Researcher: The target is mycothiol acetyltransferase from Thermaceae: MQIVSGRARLTAEEVIDLYDASGWGRRSDYLPESIGKALANTQILIQARLNHRLIGLLRAFSDGVLTTHLSEILVHPAFRGQGVGTALMRALLSQHPITALYVDSFPENQRFFEKFGLRRRDLLRSMSASGYEWKEALSSIGGPLKAP

The starting antibody Fv, numbered sequentially along each chain, is: VH: EVQLQESGPSLVKPSQTLSLTCSVTGDSVTRGRWSWIRKFPGNKLEYMGYIDRFGKTLYHPSLKSRISITRDTSKNQHYLQLSSVTTEDTATYYCANQDFDYWGEGTLVTVSA VL: DIVLTQSPATLSVTPGDSVSLSCRASQSVSWWFHWYQQKSHESPRLLIKYTEFRESGIPSRFSGSGSGTDFTLSINSVETEDFGMYFCQQSYGDPLTFGGGTKLEIK

The predicted pose of the binder on its target:
Amino acid sequence: MQIVSGRARLTAEEVIDLYDASGWGRRSDYLPESIGKALANTQILIQARLNHRLIGLLRAFSDGVLTTHLSEILVHPAFRGQGVGTALMRALLSQHPITALYVDSFPENQRFFEKFGLRRRDLLRSMSASGYEWKEALSSIGGPLKAP
Amino acid sequence: EVQLQESGPSLVKPSQTLSLTCSVTGDSVTRGRWSWIRKFPGNKLEYMGYIDRFGKTLYHPSLKSRISITRDTSKNQHYLQLSSVTTEDTATYYCANQDFDYWGEGTLVTVSA
Amino acid sequence: DIVLTQSPATLSVTPGDSVSLSCRASQSVSWWFHWYQQKSHESPRLLIKYTEFRESGIPSRFSGSGSGTDFTLSINSVETEDFGMYFCQQSYGDPLTFGGGTKLEIK
Repeated sequence: MQIVSGRARLTAEEVIDLYDASGWGRRSDYLPESIGKALANTQILIQARLNHRLIGLLRAFSDGVLTTHLSEILVHPAFRGQGVGTALMRALLSQHPITALYVDSFPENQRFFEKFGLRRRDLLRSMSASGYEWKEALSSIGGPLKAP
Repeated sequence: EVQLQESGPSLVKPSQTLSLTCSVTGDSVTRGRWSWIRKFPGNKLEYMGYIDRFGKTLYHPSLKSRISITRDTSKNQHYLQLSSVTTEDTATYYCANQDFDYWGEGTLVTVSA
Repeated sequence: DIVLTQSPATLSVTPGDSVSLSCRASQSVSWWFHWYQQKSHESPRLLIKYTEFRESGIPSRFSGSGSGTDFTLSINSVETEDFGMYFCQQSYGDPLTFGGGTKLEIK
């Protein structure tokens, strides 16, 4: 298993495949061009590879001073339980400036993140809207801002 | 250990709605995709559809007008509804987890007048 | 739909024989290809996931190979417990599809 930092050889199609394998939609839910743009605009990408196959990905955003936000860490289901997620996290923590570190975790992943010093913050609530929900909220407040 | 168990009626009349429950233990129905598969007389398997962790569904195109997959996270169950059934819907119905390494025991549903 | 064609439809063998079951996809499914065993009155049992990776608890006499459109399940030294139906399945395209099955039976 090889850990590779950055976008070298990473394709939108490989990322879409990993999302699909992880239960994050199906391949048909994604446009390769859109995913490619997302990857180009992501500052921290860390890949796990085996025999040229993408078997894990960590995506994060950092200002290098105040905060680092882990967007997702994914391990291909065929390779779970083999230390891939730990290797991705170690690369993040060792290769980037120390800041506050944040992730929105599903309950089943809480213990994994605790191994790296993250802890549940009972005083905080995670708040989000899907793109559809964002559009609906905009409509509720009178729609897009109109030119005078 | 993950366990899945289908439940529901074994006999349904034509034109009615078939309703089945999959009860899950050892995992959460909010983790990954949860699927329904059926096996026809003659050993043909058909993937029917899933509900994913975000509540989004995907259905086999031939069933899209008649199928609904939903869940109840508080009961850790997911559900299949298949409307306007005919005798061609007679099959053994299975639920399965995302990776298809855990399947329910299956339940035979016969559609007859 | 991606059609999976299994061959042969029936394979009659003596315990101890080594056999190969074939499955061909109508278009590439990359390595997202899986094999299941189903015995009478049982649920399908996942044998091989992602072309070549044995599921936990599956004996080492089972192996998978192939890529793209052509896939093979091999059973080295068939045992009496191995008789039953074998299905291939792809998870690359929507809808997910299964092959028609190969019956492995005692000669």

Modeller: All structures and binding effects here come from prediction, not laboratory measurement.

Researcher: What does VH Gln98→Tyr/VH Asp99→Gln/VL Tyr92→Trp do? On the target, Gln98 hydrogen-bonds to the Ala21 backbone, Asp99 grazes Pro77 and Arg80, and Tyr92 bonds to Arg26 and Arg27.

Modeller: Predicted affinity is about the same. Tyr98 bonds to target Arg26, Gln99 rests on target Pro77, and Trp92 holds both arginines through backbone hydrogen bonds. Gains and losses may cancel, and the parent stays.

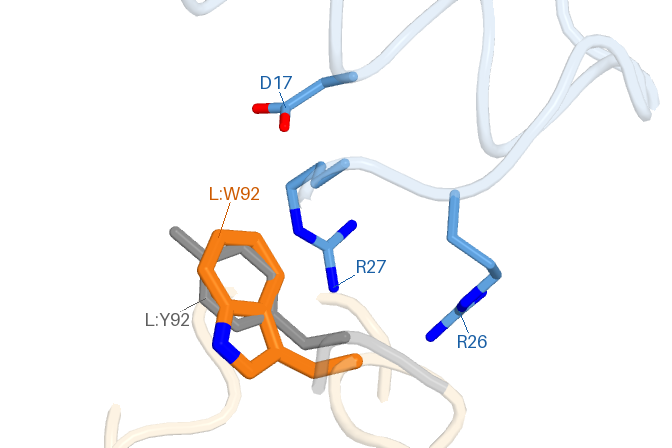
VL Tyr92→Trp beside target Asp17, Arg26 and Arg27, with the old side chain gray, the new orange and the target blue. Throughout, dashed lines are the polar contacts of just the one model drawn; the text follows the consensus of the predictions, so the two can differ.

Researcher: And VH Tyr50→Gln? This CDR-H2 tyrosine lies against target Arg26.

Modeller: It is expected to hurt, though the model cannot place the binder reliably. An aromatic ring offers arginine a flat surface that glutamine probably cannot replace.

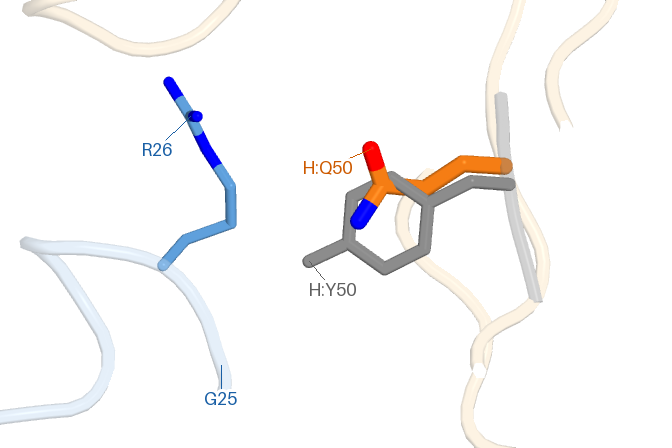
VH Tyr50→Gln with target Gly25 and Arg26.

Researcher: What about VH Asp52→Ser/VH Phe54→Leu/VL Tyr50→Asn? Asp52 brushes target Gly25, Phe54 has no consistent partner, and VL Tyr50 covers target His76, Pro77 and Ala78.

Modeller: This variant is expected to be a much weaker binder, with no trustworthy pose. Stripping the ring from that target loop is a plausible cause, but the mutations are not separated.

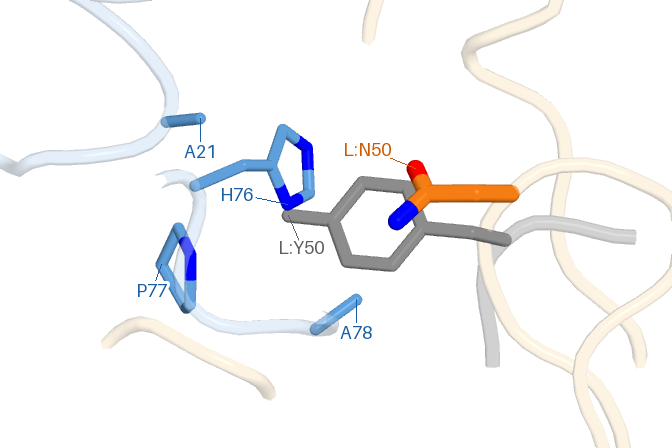
VL Tyr50→Asn with target Ala21, His76, Pro77 and Ala78.

Researcher: Next is VH Leu58→Met/VH Asp99→Met. Leu58 only skims target Arg26, and Asp99, in CDR-H3, skims target Pro77 and Arg80.

Modeller: The modelled interface improves, and this becomes the parent. Met58 finds no lasting contact, while Met99 settles against target Pro77 and Ala78, and VH Phe54 now meets target Trp24. Methionine likely suits that nonpolar patch better than a carboxylate, although either mutation could contribute.

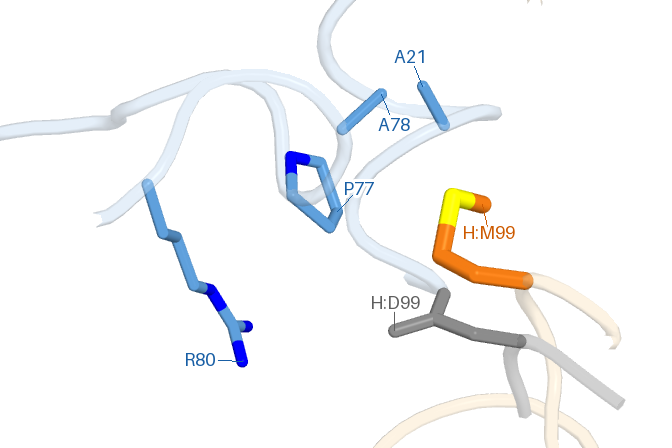
VH Asp99→Met with target Ala21, Pro77, Ala78 and Arg80.

Researcher: How does VH Gly32→Thr/VH Phe54→Leu/VL Tyr50→Phe fare? Gly32 has no regular contact, Phe54 leans on target Trp24, and VL Tyr50 on target His76 and Ala78.

Modeller: Predicted affinity is lower. VL Phe50 keeps those contacts and Thr32 adds none, but Leu54 hardly reaches Trp24, and VH Arg31 loses a salt bridge to target Glu108. That points tentatively to the VH mutations.

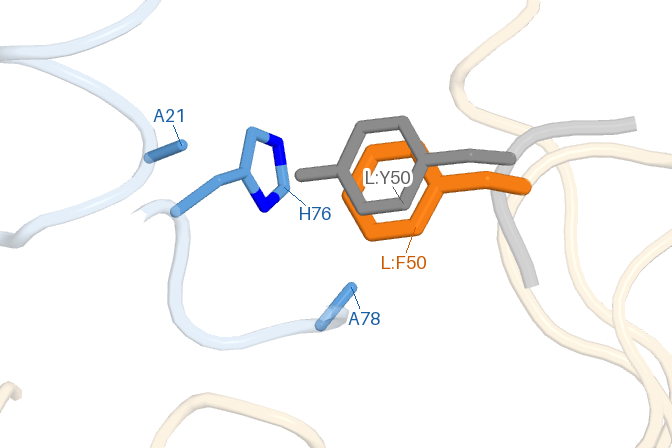
VL Tyr50→Phe with target Ala21, His76 and Ala78.

Researcher: Consider VH Arg33→Glu/VH Phe54→Leu/VL Ser91→Arg. Arg33 forms a salt bridge with target Asp20 and bonds to the Asp20 and Gly25 backbones. Phe54 touches target Trp24, and Ser91 makes a backbone hydrogen bond to target Arg26.

Modeller: These are predicted to impair binding severely, leaving the pose uncertain. Glu33 would face a negative aspartate and Arg91 a positive arginine, so repulsion may be involved.

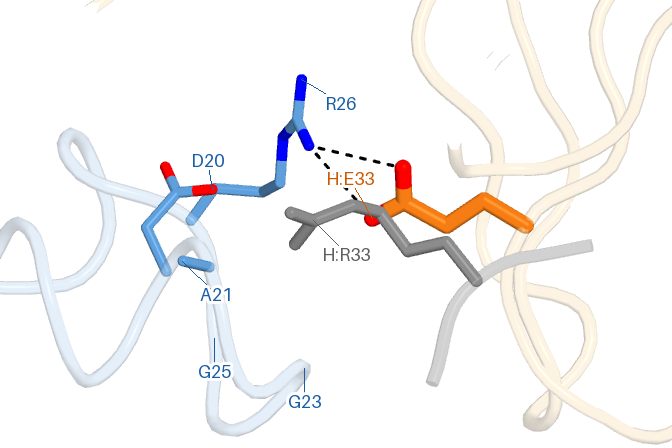
VH Arg33→Glu with target Asp20, Ala21, Gly23, Gly25 and Arg26.

Researcher: What about VL Asp94→Ser alone? The CDR-L3 aspartate forms a salt bridge with target Arg26.

Modeller: The modelled interface deteriorates sharply, and no reliable pose emerges. Serine cannot balance the arginine's charge, which suggests this pairing anchors the complex.

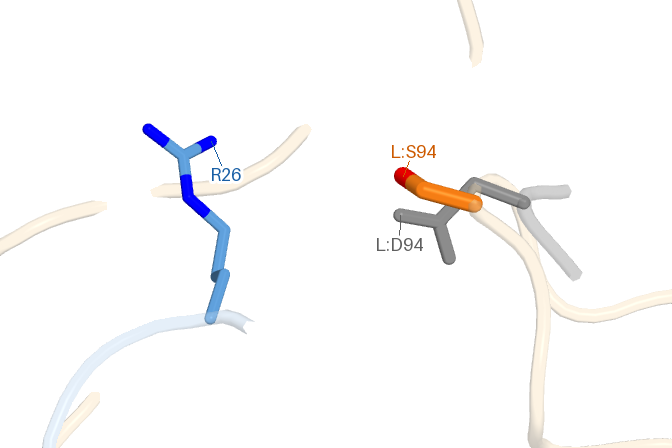
VL Asp94→Ser with target Arg26.

Researcher: And VL Tyr92→Leu? Tyr92 makes backbone hydrogen bonds with target Arg26 and Arg27, and its side chain lies along Arg27 and bonds to it.

Modeller: It is expected to be a weaker binder. Leu92 keeps the Arg26 bond and still touches Arg27, but no longer hydrogen-bonds to it. A broad ring may seat this loop better.

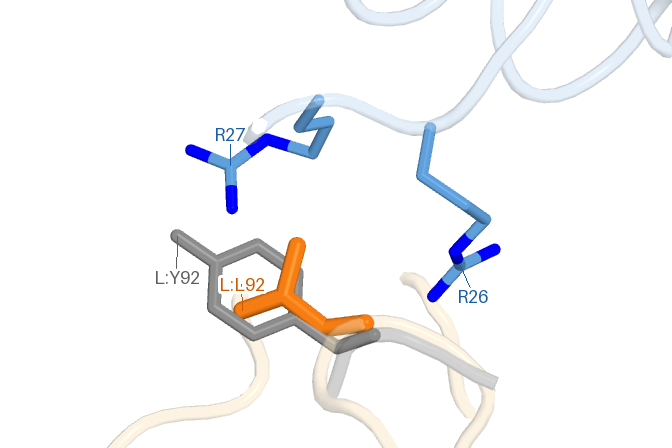
VL Tyr92→Leu with target Arg26 and Arg27.

Researcher: Then VH Lys56→Tyr/VL Tyr92→Gln/VL Asp94→Glu? Lys56 pairs with target Asp29, Tyr92 holds target Arg26 and Arg27, and Asp94 pairs with Arg26.

Modeller: Predicted affinity is far lower, and the binder's placement is doubtful. A salt bridge partner and a ring disappear together, while glutamate keeps the charge but lengthens the reach. Any of these could be responsible.

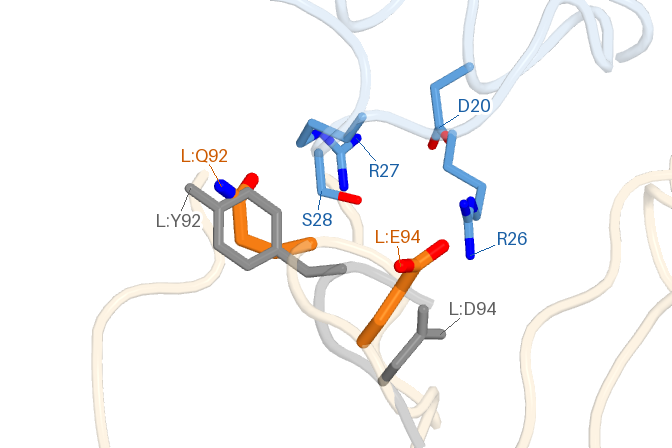
VL Tyr92→Gln/VL Asp94→Glu with target Asp20, Arg26, Arg27 and Ser28.

Researcher: What does VL Tyr50→Phe do by itself? The CDR-L2 tyrosine sits against target His76 and Ala78.

Modeller: It is expected to help, and it joins the parent. The contacts are unchanged, so they do not explain the gain; perhaps the hydroxyl was costly to bury. The earlier setback with this mutation probably came from its VH companions.

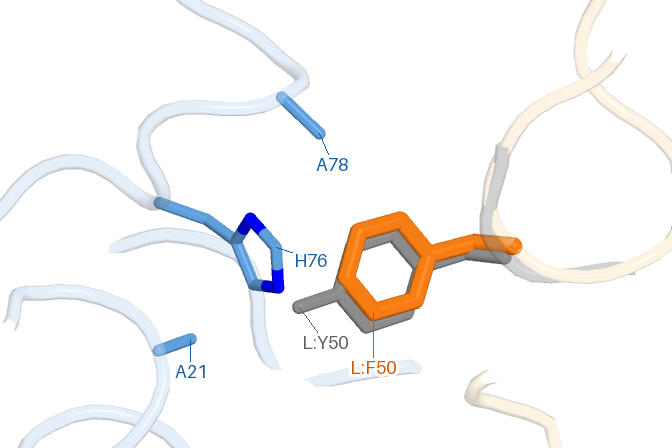
VL Tyr50→Phe with target Ala21, His76 and Ala78.

Researcher: Now VH Tyr50→Phe/VH Gln98→Leu/VL Tyr92→Trp. VH Tyr50 rests on target Arg26, Gln98 bonds to the target Ala21 backbone, and Tyr92 engages target Arg26 and Arg27.

Modeller: The modelled interface is about as good as the parent's, which stays. Both new rings keep the old contacts, and Leu98 trades the hydrogen bond for packing on target Ser22 and Gly23. The ring at VH position 50 seems to matter more than its hydroxyl.

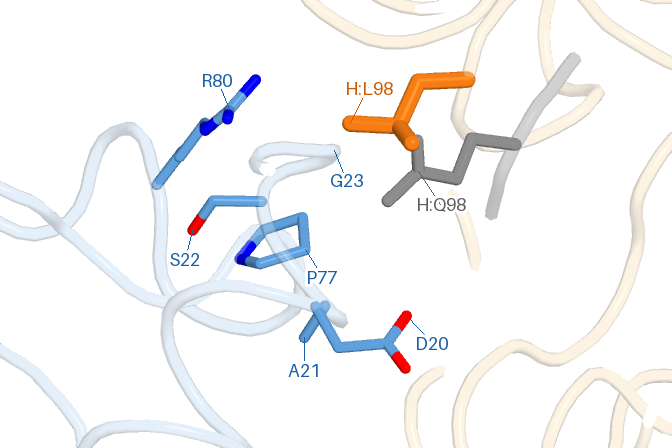
VH Gln98→Leu with target Asp20, Ala21, Ser22, Gly23, Pro77 and Arg80.

Researcher: What of VH Tyr50→Phe/VL Phe33→Leu/VL Tyr92→Trp? The tyrosines touch the same target arginines, and Phe33 has no steady partner on the target.

Modeller: Little change in binding is predicted, so the parent remains. VH Phe50 stays on Arg26, Leu33 makes no lasting contact, and Trp92 also reaches target Asp17. Packing on target Trp24 and Ala78 thins, possibly offsetting that.

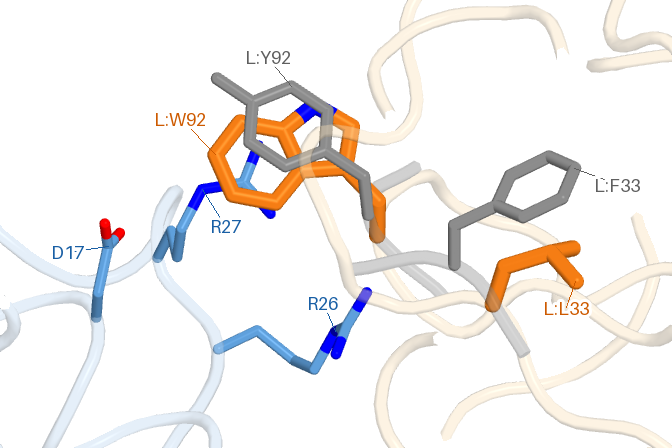
VL Phe33→Leu/VL Tyr92→Trp with target Asp17, Arg26 and Arg27.

Researcher: And VH Arg31→Gly/VH Gln98→Leu/VL Tyr92→Trp? Arg31, in CDR-H1, forms a salt bridge with target Glu108. Gln98 still bonds to target Ala21, and Tyr92 to target Arg26 and Arg27.

Modeller: This is expected to be a much stronger binder and becomes the parent. The Gly31 backbone hydrogen-bonds to Glu108, and VH Thr30 joins in with backbone and side chain. Leu98 has no stable contact, while Trp92 keeps the tyrosine's. Removing the long arginine may let CDR-H1 close around the glutamate. The other mutations appeared together in a neutral variant, which hints at Gly31 without isolating it.

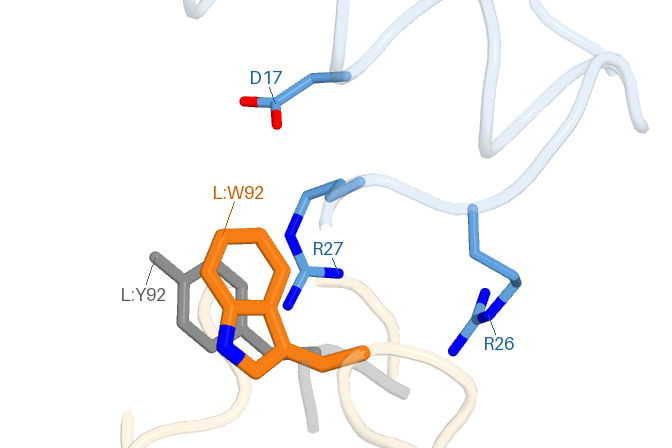
VL Tyr92→Trp with target Asp17, Arg26 and Arg27.

Researcher: What happens with VH Arg33→Ser/VH Arg53→Lys? Arg33 engages target Asp20, Gly23 and Gly25. VH Arg53 lies on target Phe106 and pairs with target Glu108.

Modeller: The modelled interface deteriorates greatly. Ser33 bonds only to the Gly23 backbone, Lys53 scarcely meets Phe106, and both salt bridges vanish, along with much of the CDR-H1 hold on Glu108. Arginine's broad, hydrogen-bonding tip probably matters at one or both sites.

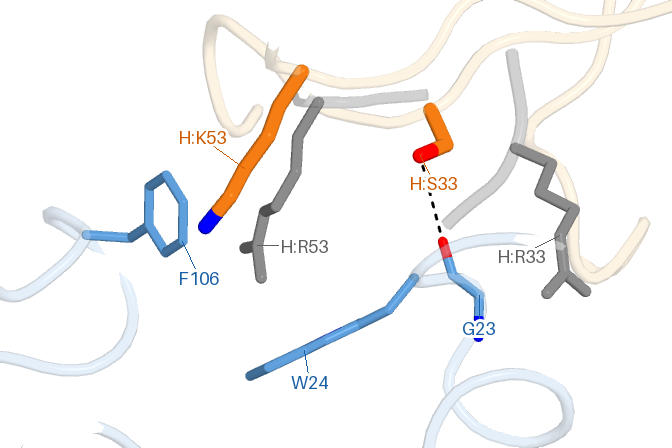
VH Arg33→Ser/VH Arg53→Lys with target Gly23, Trp24 and Phe106, the old binder laid onto the new pose.

Researcher: How about VH Phe54→Tyr/VL Ser91→Thr/VL Gly93→Arg? Phe54 now contacts target Trp24 and Phe106, Ser91 bonds through the backbone to target Arg26, and Gly93 grazes target Arg26 and Arg27.

Modeller: They are expected to hurt badly. Thr91 keeps its bond, but Tyr54 loses Phe106 and VH Thr30 releases target Glu108. Arg93 adds positive charge near the arginines with little contact. That charge or the new hydroxyl on the ring might shift the pose.

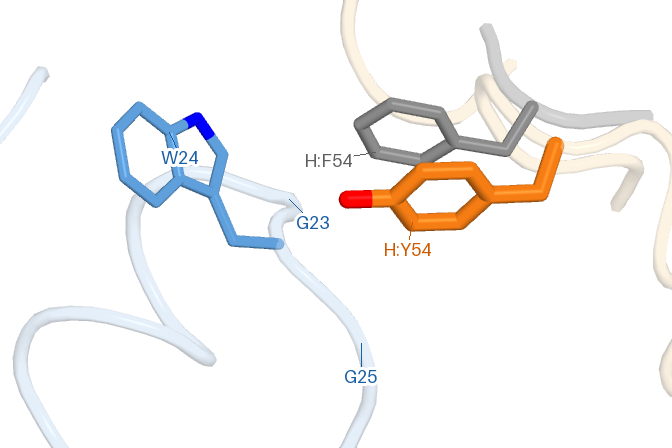
VH Phe54→Tyr with target Gly23, Trp24 and Gly25, the old binder laid onto the new pose.

Researcher: And VH Thr30→Pro/VH Arg53→Lys/VL Gly93→His? Thr30 hydrogen-bonds to target Glu108, VH Arg53 contacts target Glu108 and Phe106, and Gly93 brushes target Arg26 and Arg27.

Modeller: Predicted affinity is lower. Pro30, with neither a hydroxyl nor a backbone NH, only skims Glu108. Lys53 stays on Phe106 without the salt bridge, and His93 hardly touches Arg26. The loosened hold on Glu108 is the likeliest reason.

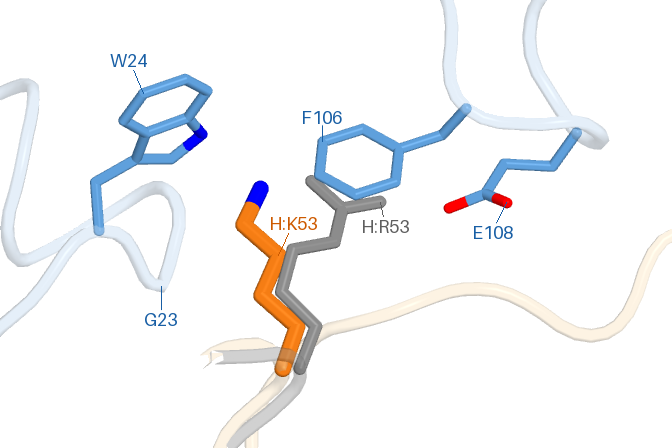
VH Arg53→Lys with target Gly23, Trp24, Phe106 and Glu108.

Researcher: Which design comes out best?

Modeller: The current parent, carrying VH Arg31→Gly/VH Leu58→Met/VH Gln98→Leu/VH Asp99→Met/VL Tyr50→Phe/VL Tyr92→Trp. It has a confidently modelled interface and is expected to bind much more strongly than the start. Its sequence is: VH: EVQLQESGPSLVKPSQTLSLTCSVTGDSVTGGRWSWIRKFPGNKLEYMGYIDRFGKTMYHPSLKSRISITRDTSKNQHYLQLSSVTTEDTATYYCANLMFDYWGEGTLVTVSA VL: DIVLTQSPATLSVTPGDSVSLSCRASQSVSWWFHWYQQKSHESPRLLIKFTEFRESGIPSRFSGSGSGTDFTLSINSVETEDFGMYFCQQSWGDPLTFGGGTKLEIK

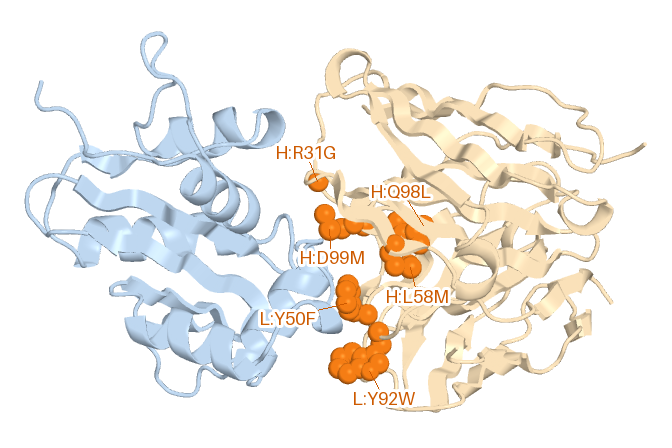
The final complex, with the target pale blue, the binder pale orange and side chains that differ from the start as orange spheres.

Researcher: So what does this target want from a binder?

Modeller: The predictions favor matched charges flanked by rings. Target Arg26 wants the negative VL Asp94, the clearest single requirement, plus an aromatic at VH position 50. Target Arg27 suits tyrosine or tryptophan at VL position 92.

Target Asp20, Glu108 and Asp29 pair with VH Arg33, Arg53 and Lys56, respectively, although those positions only change alongside others. Glu108 also accepts close hydrogen bonds from VH Thr30 and Gly31, so a salt bridge is not always worth keeping.

The target loop from His76 to Phe79 favors phenylalanine at VL position 50, with VL Trp31 and Phe53 alongside. Target Trp24 and Phe106 appear to suit VH Phe54.

The predictions argue against removing the charge at VL position 94 or replacing the contacting rings with smaller side chains. More tentatively, avoid lysine at VH position 53 and added positive charge in CDR-L3 near the target's arginines.